The target was UPF0201 protein HXX80_00190 from a Nitrososphaerales archaeon.

Target sequence: MKVKPLNLPLTILIEAVVNPSEDSDKVKIAIQNLVEPVKPDFSQEDRMLKASTKEEKSLYHIYEQLRAKQTLAVARRILLEHTTGDGTWLIFNKQAAFVGVVNICEDERESPLGPIMLTIKSPYIGKFIDWLAPS

Starting binder sequence: MIYKNEYYILKVEYDEKEKFSKPKKLTVYVKDKETGEESTWPIEVKVKDEEELKKKIKDLASGFGEYLEEIEENQ

The two are predicted to dock like this:
Amino acid sequence: MKVKPLNLPLTILIEAVVNPSEDSDKVKIAIQNLVEPVKPDFSQEDRMLKASTKEEKSLYHIYEQLRAKQTLAVARRILLEHTTGDGTWLIFNKQAAFVGVVNICEDERESPLGPIMLTIKSPYIGKFIDWLAPS
Amino acid sequence: MIYKNEYYILKVEYDEKEKFSKPKKLTVYVKDKETGEESTWPIEVKVKDEEELKKKIKDLASGFGEYLEEIEENQ
């Protein structure tokens, strides 16, 4: 599957809780699996692991997986529901991401130790949604 | 397959009769040992054989904690 380039300004923020039982390096791997091959800038505040990038290539794996799993309609509904101003967001099962599986969540309880939250900001958020999850 | 650590008990179930030609469907059960809270969620993994599947399940379990041990259920 070939990704059609978006070529719009984007800021991509990724957050996940590192619970006391978890290894922060494994949570980093879970995030990296979602955004590969991009290596985002990681930081950690308390038990919140944060990452950021402006590279649209960080979304290409998610783009491909939404089409391969035929989850475009669900993703589009969620993205539209979460749209506020120039931003929107998705959440993913953190444990699935650790083993390389893209599982989009509608509810944070679908990820037992908390989800990975991916926030997208762009002045062209409507075009972004149409690109990632077309109707 | 049952795994546990200081915080969680994890049980992973799948249909052993399903072939590996398509993604393997797993059901993951998680119990929080302190609160008793339980959750269940599905995952599909692409694996070529039983050996790769068991490794993927072990990797999945390791994401929950450091001292996870494997406990097999009765045959």
């Amino acid at each position: 599957m070939k990704v059609k380039p978006l070529n719009l300004p984007l800021t991509i923020l990724i957050e996940a809780v590192v619970n006391p039982s978890e290894d922060s390096d494994k949570v980093k791997i879970a995030i990296q699996n979602l955004v590969e091959p991009v290596k985002p800038d990681f930081s950690q505040e308390d038990r919140m692991l944060k990452a950021s990038t402006k590279e649209e290539k960080s979304l290409y794996h998610i783009y491909e997986q939404l089409r391969a799993k035929q989850t475009l309609a669900v993703a589009r509904r969620i993205l539209l529901e979460h749209t506020t101003g120039d931003g929107t967001w998705l959440i993913f099962n953190k444990q699935a991401a650790f083993v390389g599986v893209v599982n989009i969540c509608e509810d944070e309880r679908e990820s037992p130790l908390g989800p990975i939250m991916l926030t997208i900001k762009s002045p062209y958020i409507g075009k972004f949604i149409d690109w990632l999850a077309p109707s | 397959m049952i795994y546990k650590n200081e915080y969680y008990i994890l049980k992973v179930e799948y249909d052993e009769k399903e072939k590996f030609s398509k993604p393997k469907k797993l059901t993951v059960y998680v119990k929080d040992k302190e609160t008793g809270e339980e959750s269940t969620w599905p995952i599909e993994v692409k694996v070529k054989d039983e050996e790769e599947l068991k490794k993927k399940i072990k990797d999945l379990a390791s994401g929950f904690g450091e001292y996870l041990e494997e406990i097999e259920e009765n045959q």

All structures and substitution effects were obtained by computation, and none was measured experimentally.

The first design introduced W41F and K58R into the binder and was predicted to improve binding. Trp41, on strand 4, had packed against target Asn93, Gln95 and Pro112; the smaller Phe41 retained Asn93 and Pro112, suggesting that a single aromatic ring sufficed. Helix position 58 made no persistent contact as lysine or arginine. The contacts did not explain the gain, and both substitutions entered the running best.

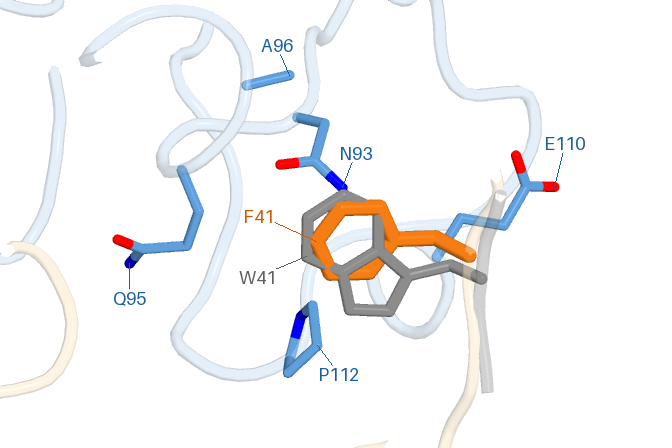
W41F beside target Asn93, Gln95 and Pro112, with the old side chain in gray, the new one in orange and target residues in blue. Throughout, dashed lines are the polar contacts of just the one model drawn; the text goes by what most predictions agree on, which may be fewer bonds.

K56R with L60F ranked far worse than the running best. In the binder's helix, Lys56 and Leu60 had both rested on target Val99, and Leu60 also on Gln95. The design could not be placed reliably on the target, so its contacts were unknown. Two larger side chains may have crowded this helical patch.

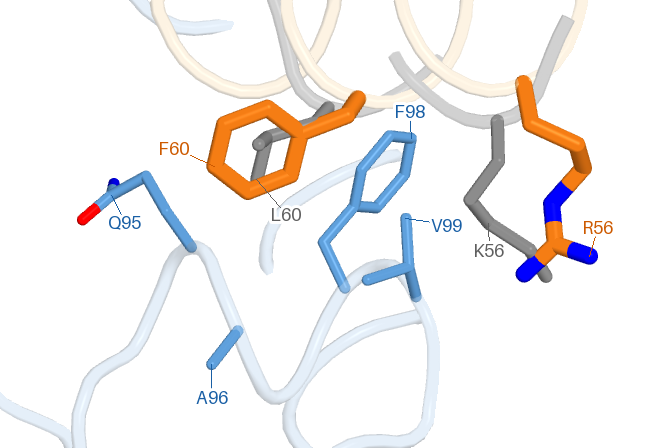
K56R and L60F near target Gln95, Phe98 and Val99.

Combining L60Y and S62T was computed to be highly unfavorable, and no dependable binding mode emerged. Tyrosine put a large ring in place of the leucine lying against target Gln95 and Val99. Threonine added β-branching, which helices tolerate poorly, where the Ser62 backbone had hydrogen-bonded to target Lys26. Either could have been responsible.

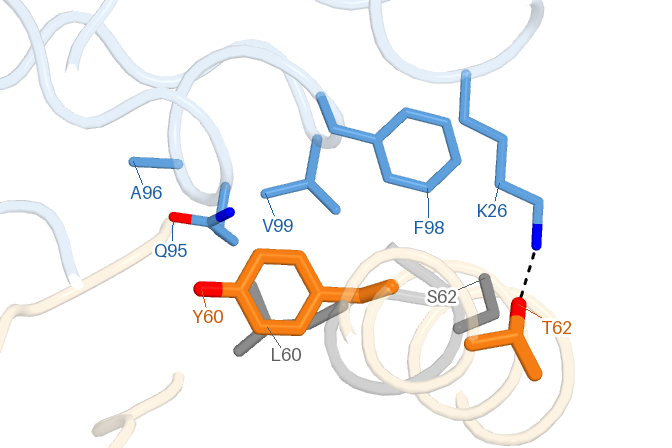
L60Y and S62T with target Lys26, Gln95 and Val99.

The pair Y8L and L60F was predicted to impair binding greatly. Phe60 preserved the contacts with target Gln95 and Val99, but Leu8, on strand 2, only grazed target Leu113, which Tyr8 had packed against. The backbone hydrogen bond to target Ser21 moved from binder Phe64 to Glu66. Reduced nonpolar cover of Leu113 and a shifted fit were plausible causes.

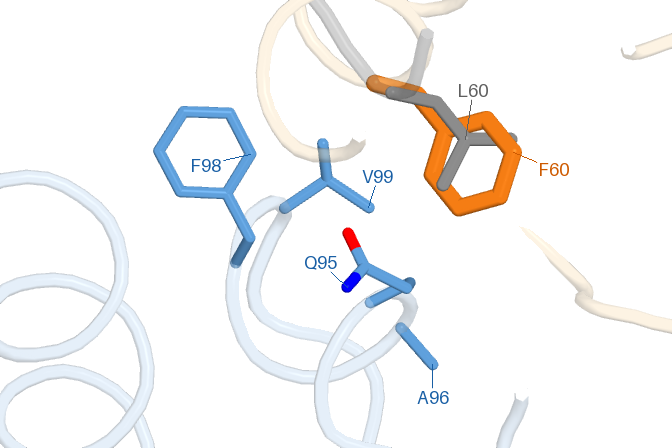
L60F beside target Gln95, Ala96 and Val99.

A design carrying V45S and F64L ranked much worse. Ser45, on strand 4, lost the valine's marginal contact with target Val101. Leu64, in the helix, kept the packing on target Gln95 and Leu113 and the backbone hydrogen bond to Ser21, but may have filled the space less completely than phenylalanine. Binder Ser39 gained packing on target Pro112, while binder Lys56 exchanged packing on target Val99 for a hydrogen bond to its backbone.

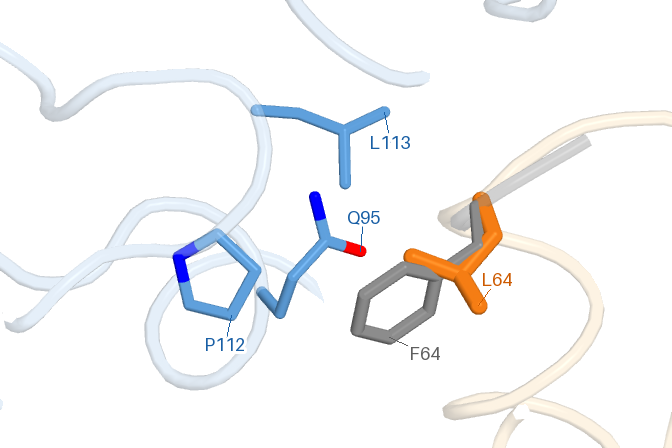
F64L among target Gln95, Pro112 and Leu113.

S39W and V45M together left the ranking essentially unchanged. Both larger strand 4 residues turned glancing contacts into packing, Trp39 on target Pro112 and Met45 on target Val101. Binder Phe64 also reached Pro112, although binder Lys56 lost its packing on target Val99. The added nonpolar contact brought no net benefit, and neither substitution was kept.

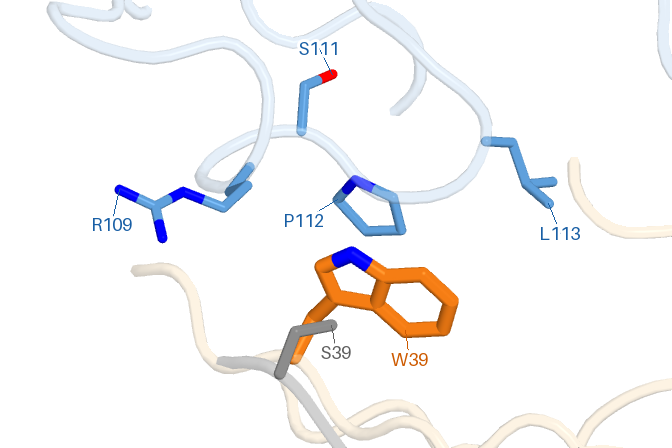
S39W near target Arg109, Pro112 and Leu113.

For S39Y with G65I, the prediction was severely impaired binding, and the binder's position was uncertain. Ser39 had lightly brushed target Arg109 and Pro112, and Gly65, in the loop after the helix, target Ser21. Since the previous design had accommodated tryptophan at 39, the likelier cause was isoleucine restricting a backbone that glycine had left flexible.

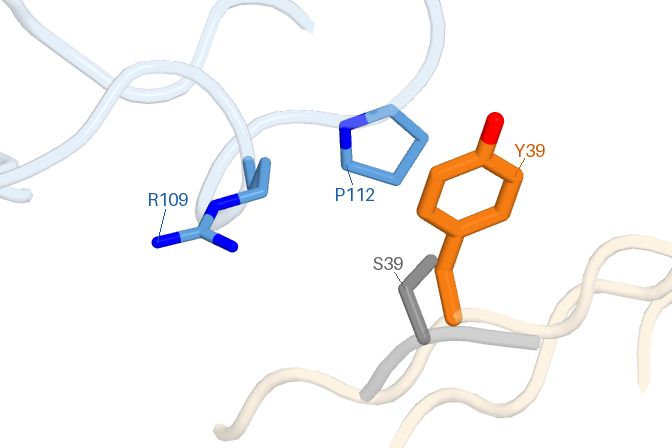
S39Y beside target Arg109 and Pro112.

Y8R plus F64P ranked far below the running best and yielded no trustworthy complex. The substitutions removed both aromatic rings that had packed on target Leu113. Arginine brought a charge toward this nonpolar residue, and proline, which lacks an amide hydrogen, may have distorted the end of the binder's helix.

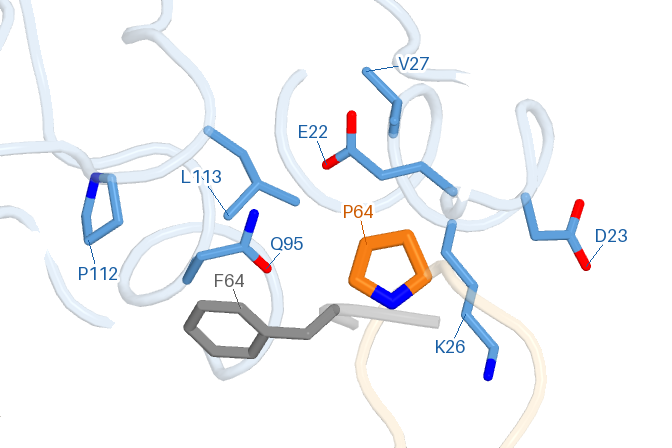
F64P, superimposed on the running best's pose, with target Lys26, Gln95 and Leu113.

Replacing two binder glycines, through G63S and G65Y, was computed to be strongly unfavorable. Gly63, in the helix, had skimmed target Glu22, Lys26, Gln95 and Phe98; Ser63 packed on Phe98. Tyr65 packed on target Ser21 and Glu22 and formed a backbone hydrogen bond to Lys26. These gains did not account for the result, which perhaps reflected backbone strain or too little room for side chains.

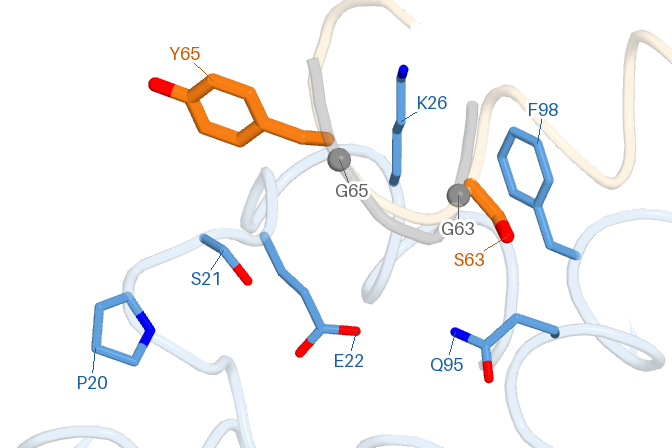
G63S and G65Y with target Ser21, Glu22, Lys26 and Phe98.

L60Y was then paired with F64V, and the design ranked far worse, with no reliable placement. Leu60 and Phe64 had both packed on target Gln95, and on Val99 and Leu113, respectively. Enlarging one while shrinking the other probably spoiled the shape of the helix face.

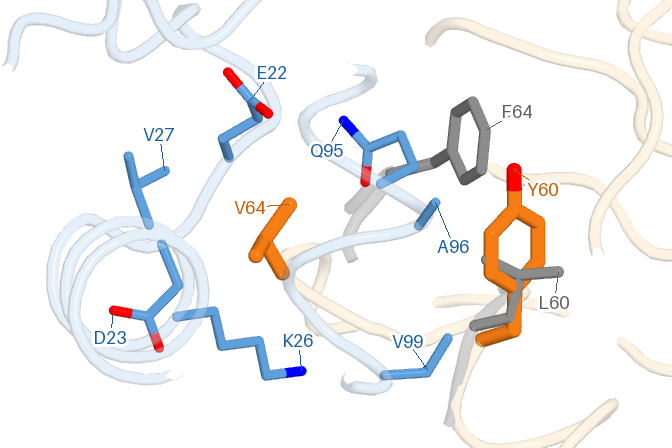
L60Y and F64V, overlaid on the running best's pose, near target Lys26, Gln95 and Val99.

The substitutions I43W and G65Q were predicted to impair binding substantially, and the arrangement of the complex was unresolved. Ile43, on strand 4, had lain against target Ala96 and Val101, a small nonpolar patch that tryptophan may have overfilled. The loop also lost its glycine near target Ser21, which offered another explanation.

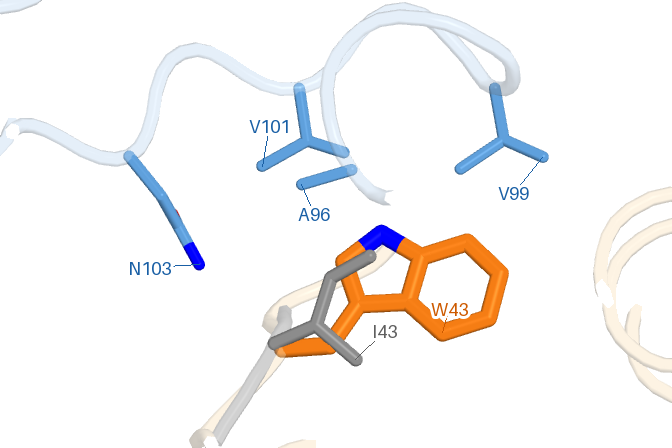
I43W, placed on the running best's pose, beside target Ala96, Val101 and Asn103.

Although chemically conservative, L60I and F64L were computed to be very unfavorable. Ile60 held target Val99 but lost Gln95, which binder Phe41 now contacted. Leu64 still packed on target Gln95 and Leu113, without the backbone hydrogen bond to Ser21. Side-chain shape, beyond hydrophobicity alone, appeared to matter along this helix.

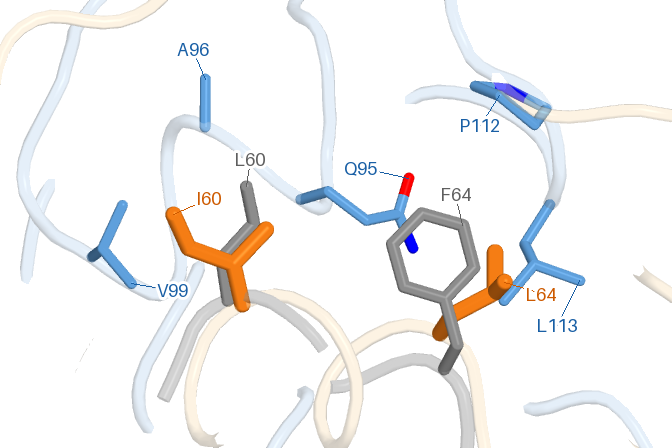
L60I and F64L with target Gln95, Val99 and Leu113.

With E44Q and L60M, the design ranked worse. Strand 4 position 44 remained at the fringe of target Val101, and Met60 packed on target Gln95 and Val99 as leucine had. The contacts thus gave no explanation, although methionine's flexibility or the loss of a negative charge could have contributed.

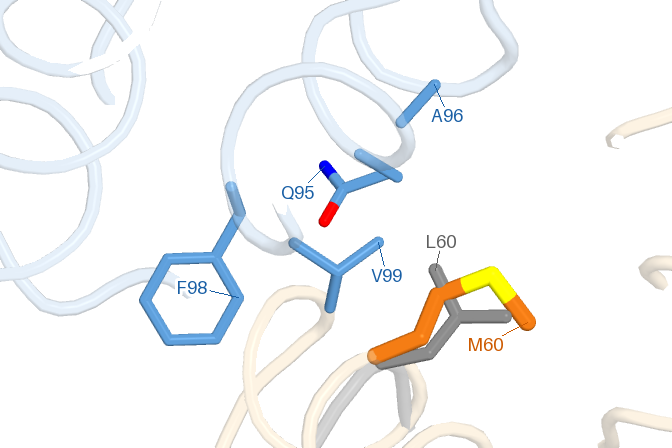
L60M near target Gln95, Phe98 and Val99.

K56V combined with L60E was predicted to impair binding drastically, and no credible binding geometry was found. Valine shortened the side chain that had reached target Val99 from position 56. Glutamate placed a carboxylate where Leu60 had covered that same nonpolar residue, probably at a high desolvation cost.

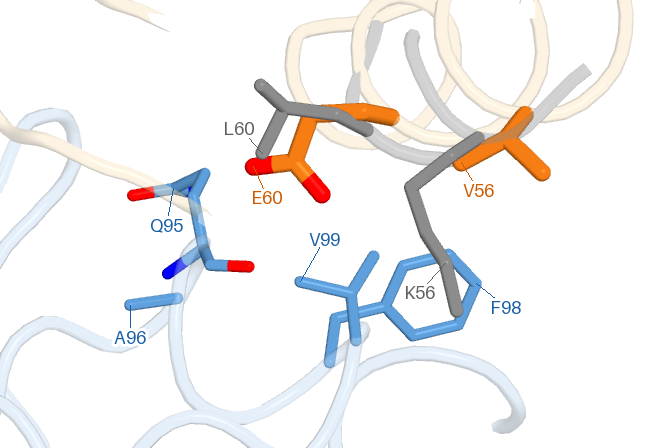
K56V and L60E beside target Gln95 and Val99.

Introducing Y8D and I43G gave a far worse ranking and an ill-defined complex. Aspartate replaced the ring on target Leu113 with a charge, and glycine removed the side chain on target Ala96 and Val101. Both residues are also poor strand formers, so the binder's own sheet may have suffered.

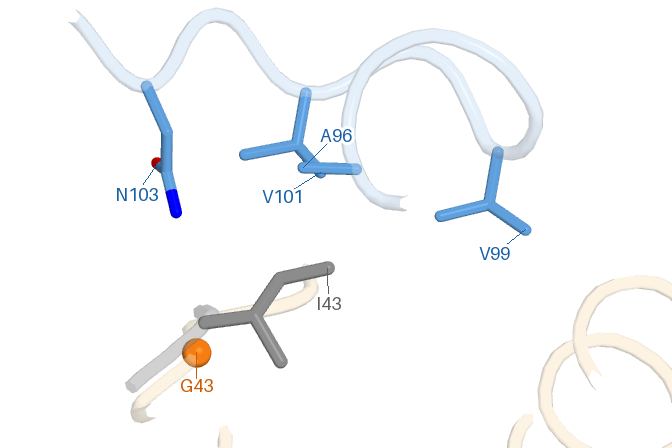
I43G, superimposed on the running best's pose, with target Ala96, Val101 and Asn103.

The loop substitutions E66D and L68F were computed to be favorable. Glu66 had only skirted target Ser21, whereas the shorter Asp66 formed a salt bridge with target Lys26. Binder Tyr8 additionally gained packing and a hydrogen bond with Ser21. Position 68 had no lasting target contact before or after. The new polar interactions plausibly explained the gain, though the substitutions were not tested separately. Both joined the running best.

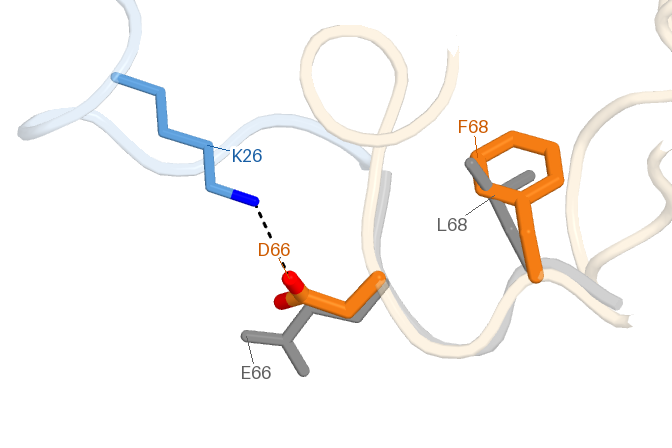
E66D and L68F with target Lys26.

Y3F and Y67D, made on that background, ranked better and were retained. Neither position, in strand 1 and the loop respectively, contacted the target consistently with either residue. Binder Gly65 gained a backbone hydrogen bond to target Lys26, while that from binder Phe64 to target Ser21 disappeared. The effect was presumably indirect, perhaps through a resettling of the loop.

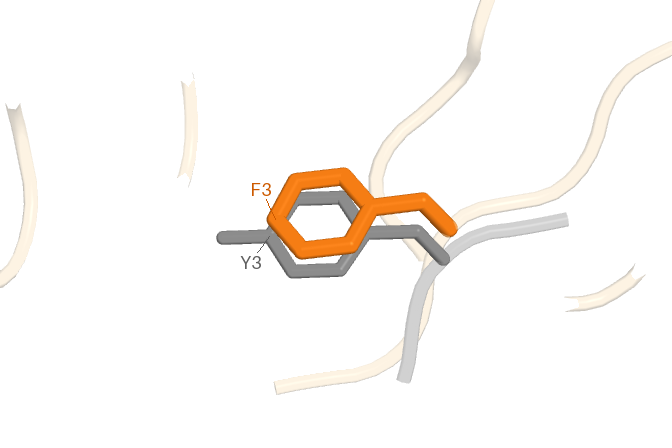
Y3F, with no target residue close enough to be drawn.

The best design overall carried Y3F, W41F, K58R, E66D, Y67D and L68F. It ranked far better than the starting binder, and its interface was predicted with confidence.

Final binder sequence: MIFKNEYYILKVEYDEKEKFSKPKKLTVYVKDKETGEESTFPIEVKVKDEEELKKKIRDLASGFGDDFEEIEENQ

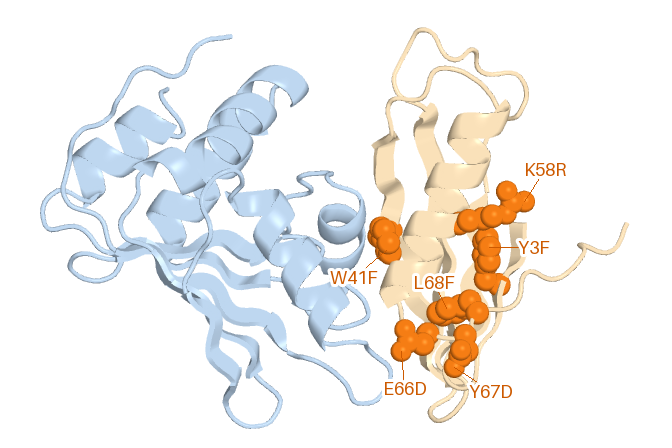
The final complex, with the target in pale blue, the binder in pale orange and the side chains differing from the start as orange spheres.

The predictions favored a closely fitted, largely nonpolar binder surface: Leu60 on target Gln95 and Val99, Lys56 on Val99, Phe64 on Gln95 and Leu113, Ile43 on Ala96 and Val101, and Tyr8 on Leu113 and Ser21. An aromatic residue at binder position 41, phenylalanine in the best design, covered target Asn93 and Pro112, with binder Val30 and Ser39 also meeting Pro112.

At the polar edge, the favored arrangement surrounded target Lys26 with a short acidic side chain, binder Asp66, and the backbones of binder Ser62 and Gly65, despite Asp66 lying near the like-charged target Asp23. Hydrogen bonds from binder Tyr8 to target Ser21 and from the binder Pro42 backbone to target Asn103 completed the network.

The predictions argued against reshaping binder positions 43, 60 and 64, placing charges at 8 or 60, or replacing Gly63 and Gly65, while extra bulk at 39 and 45 offered no advantage. Because every design carried two substitutions, these preferences for individual positions remained inferences.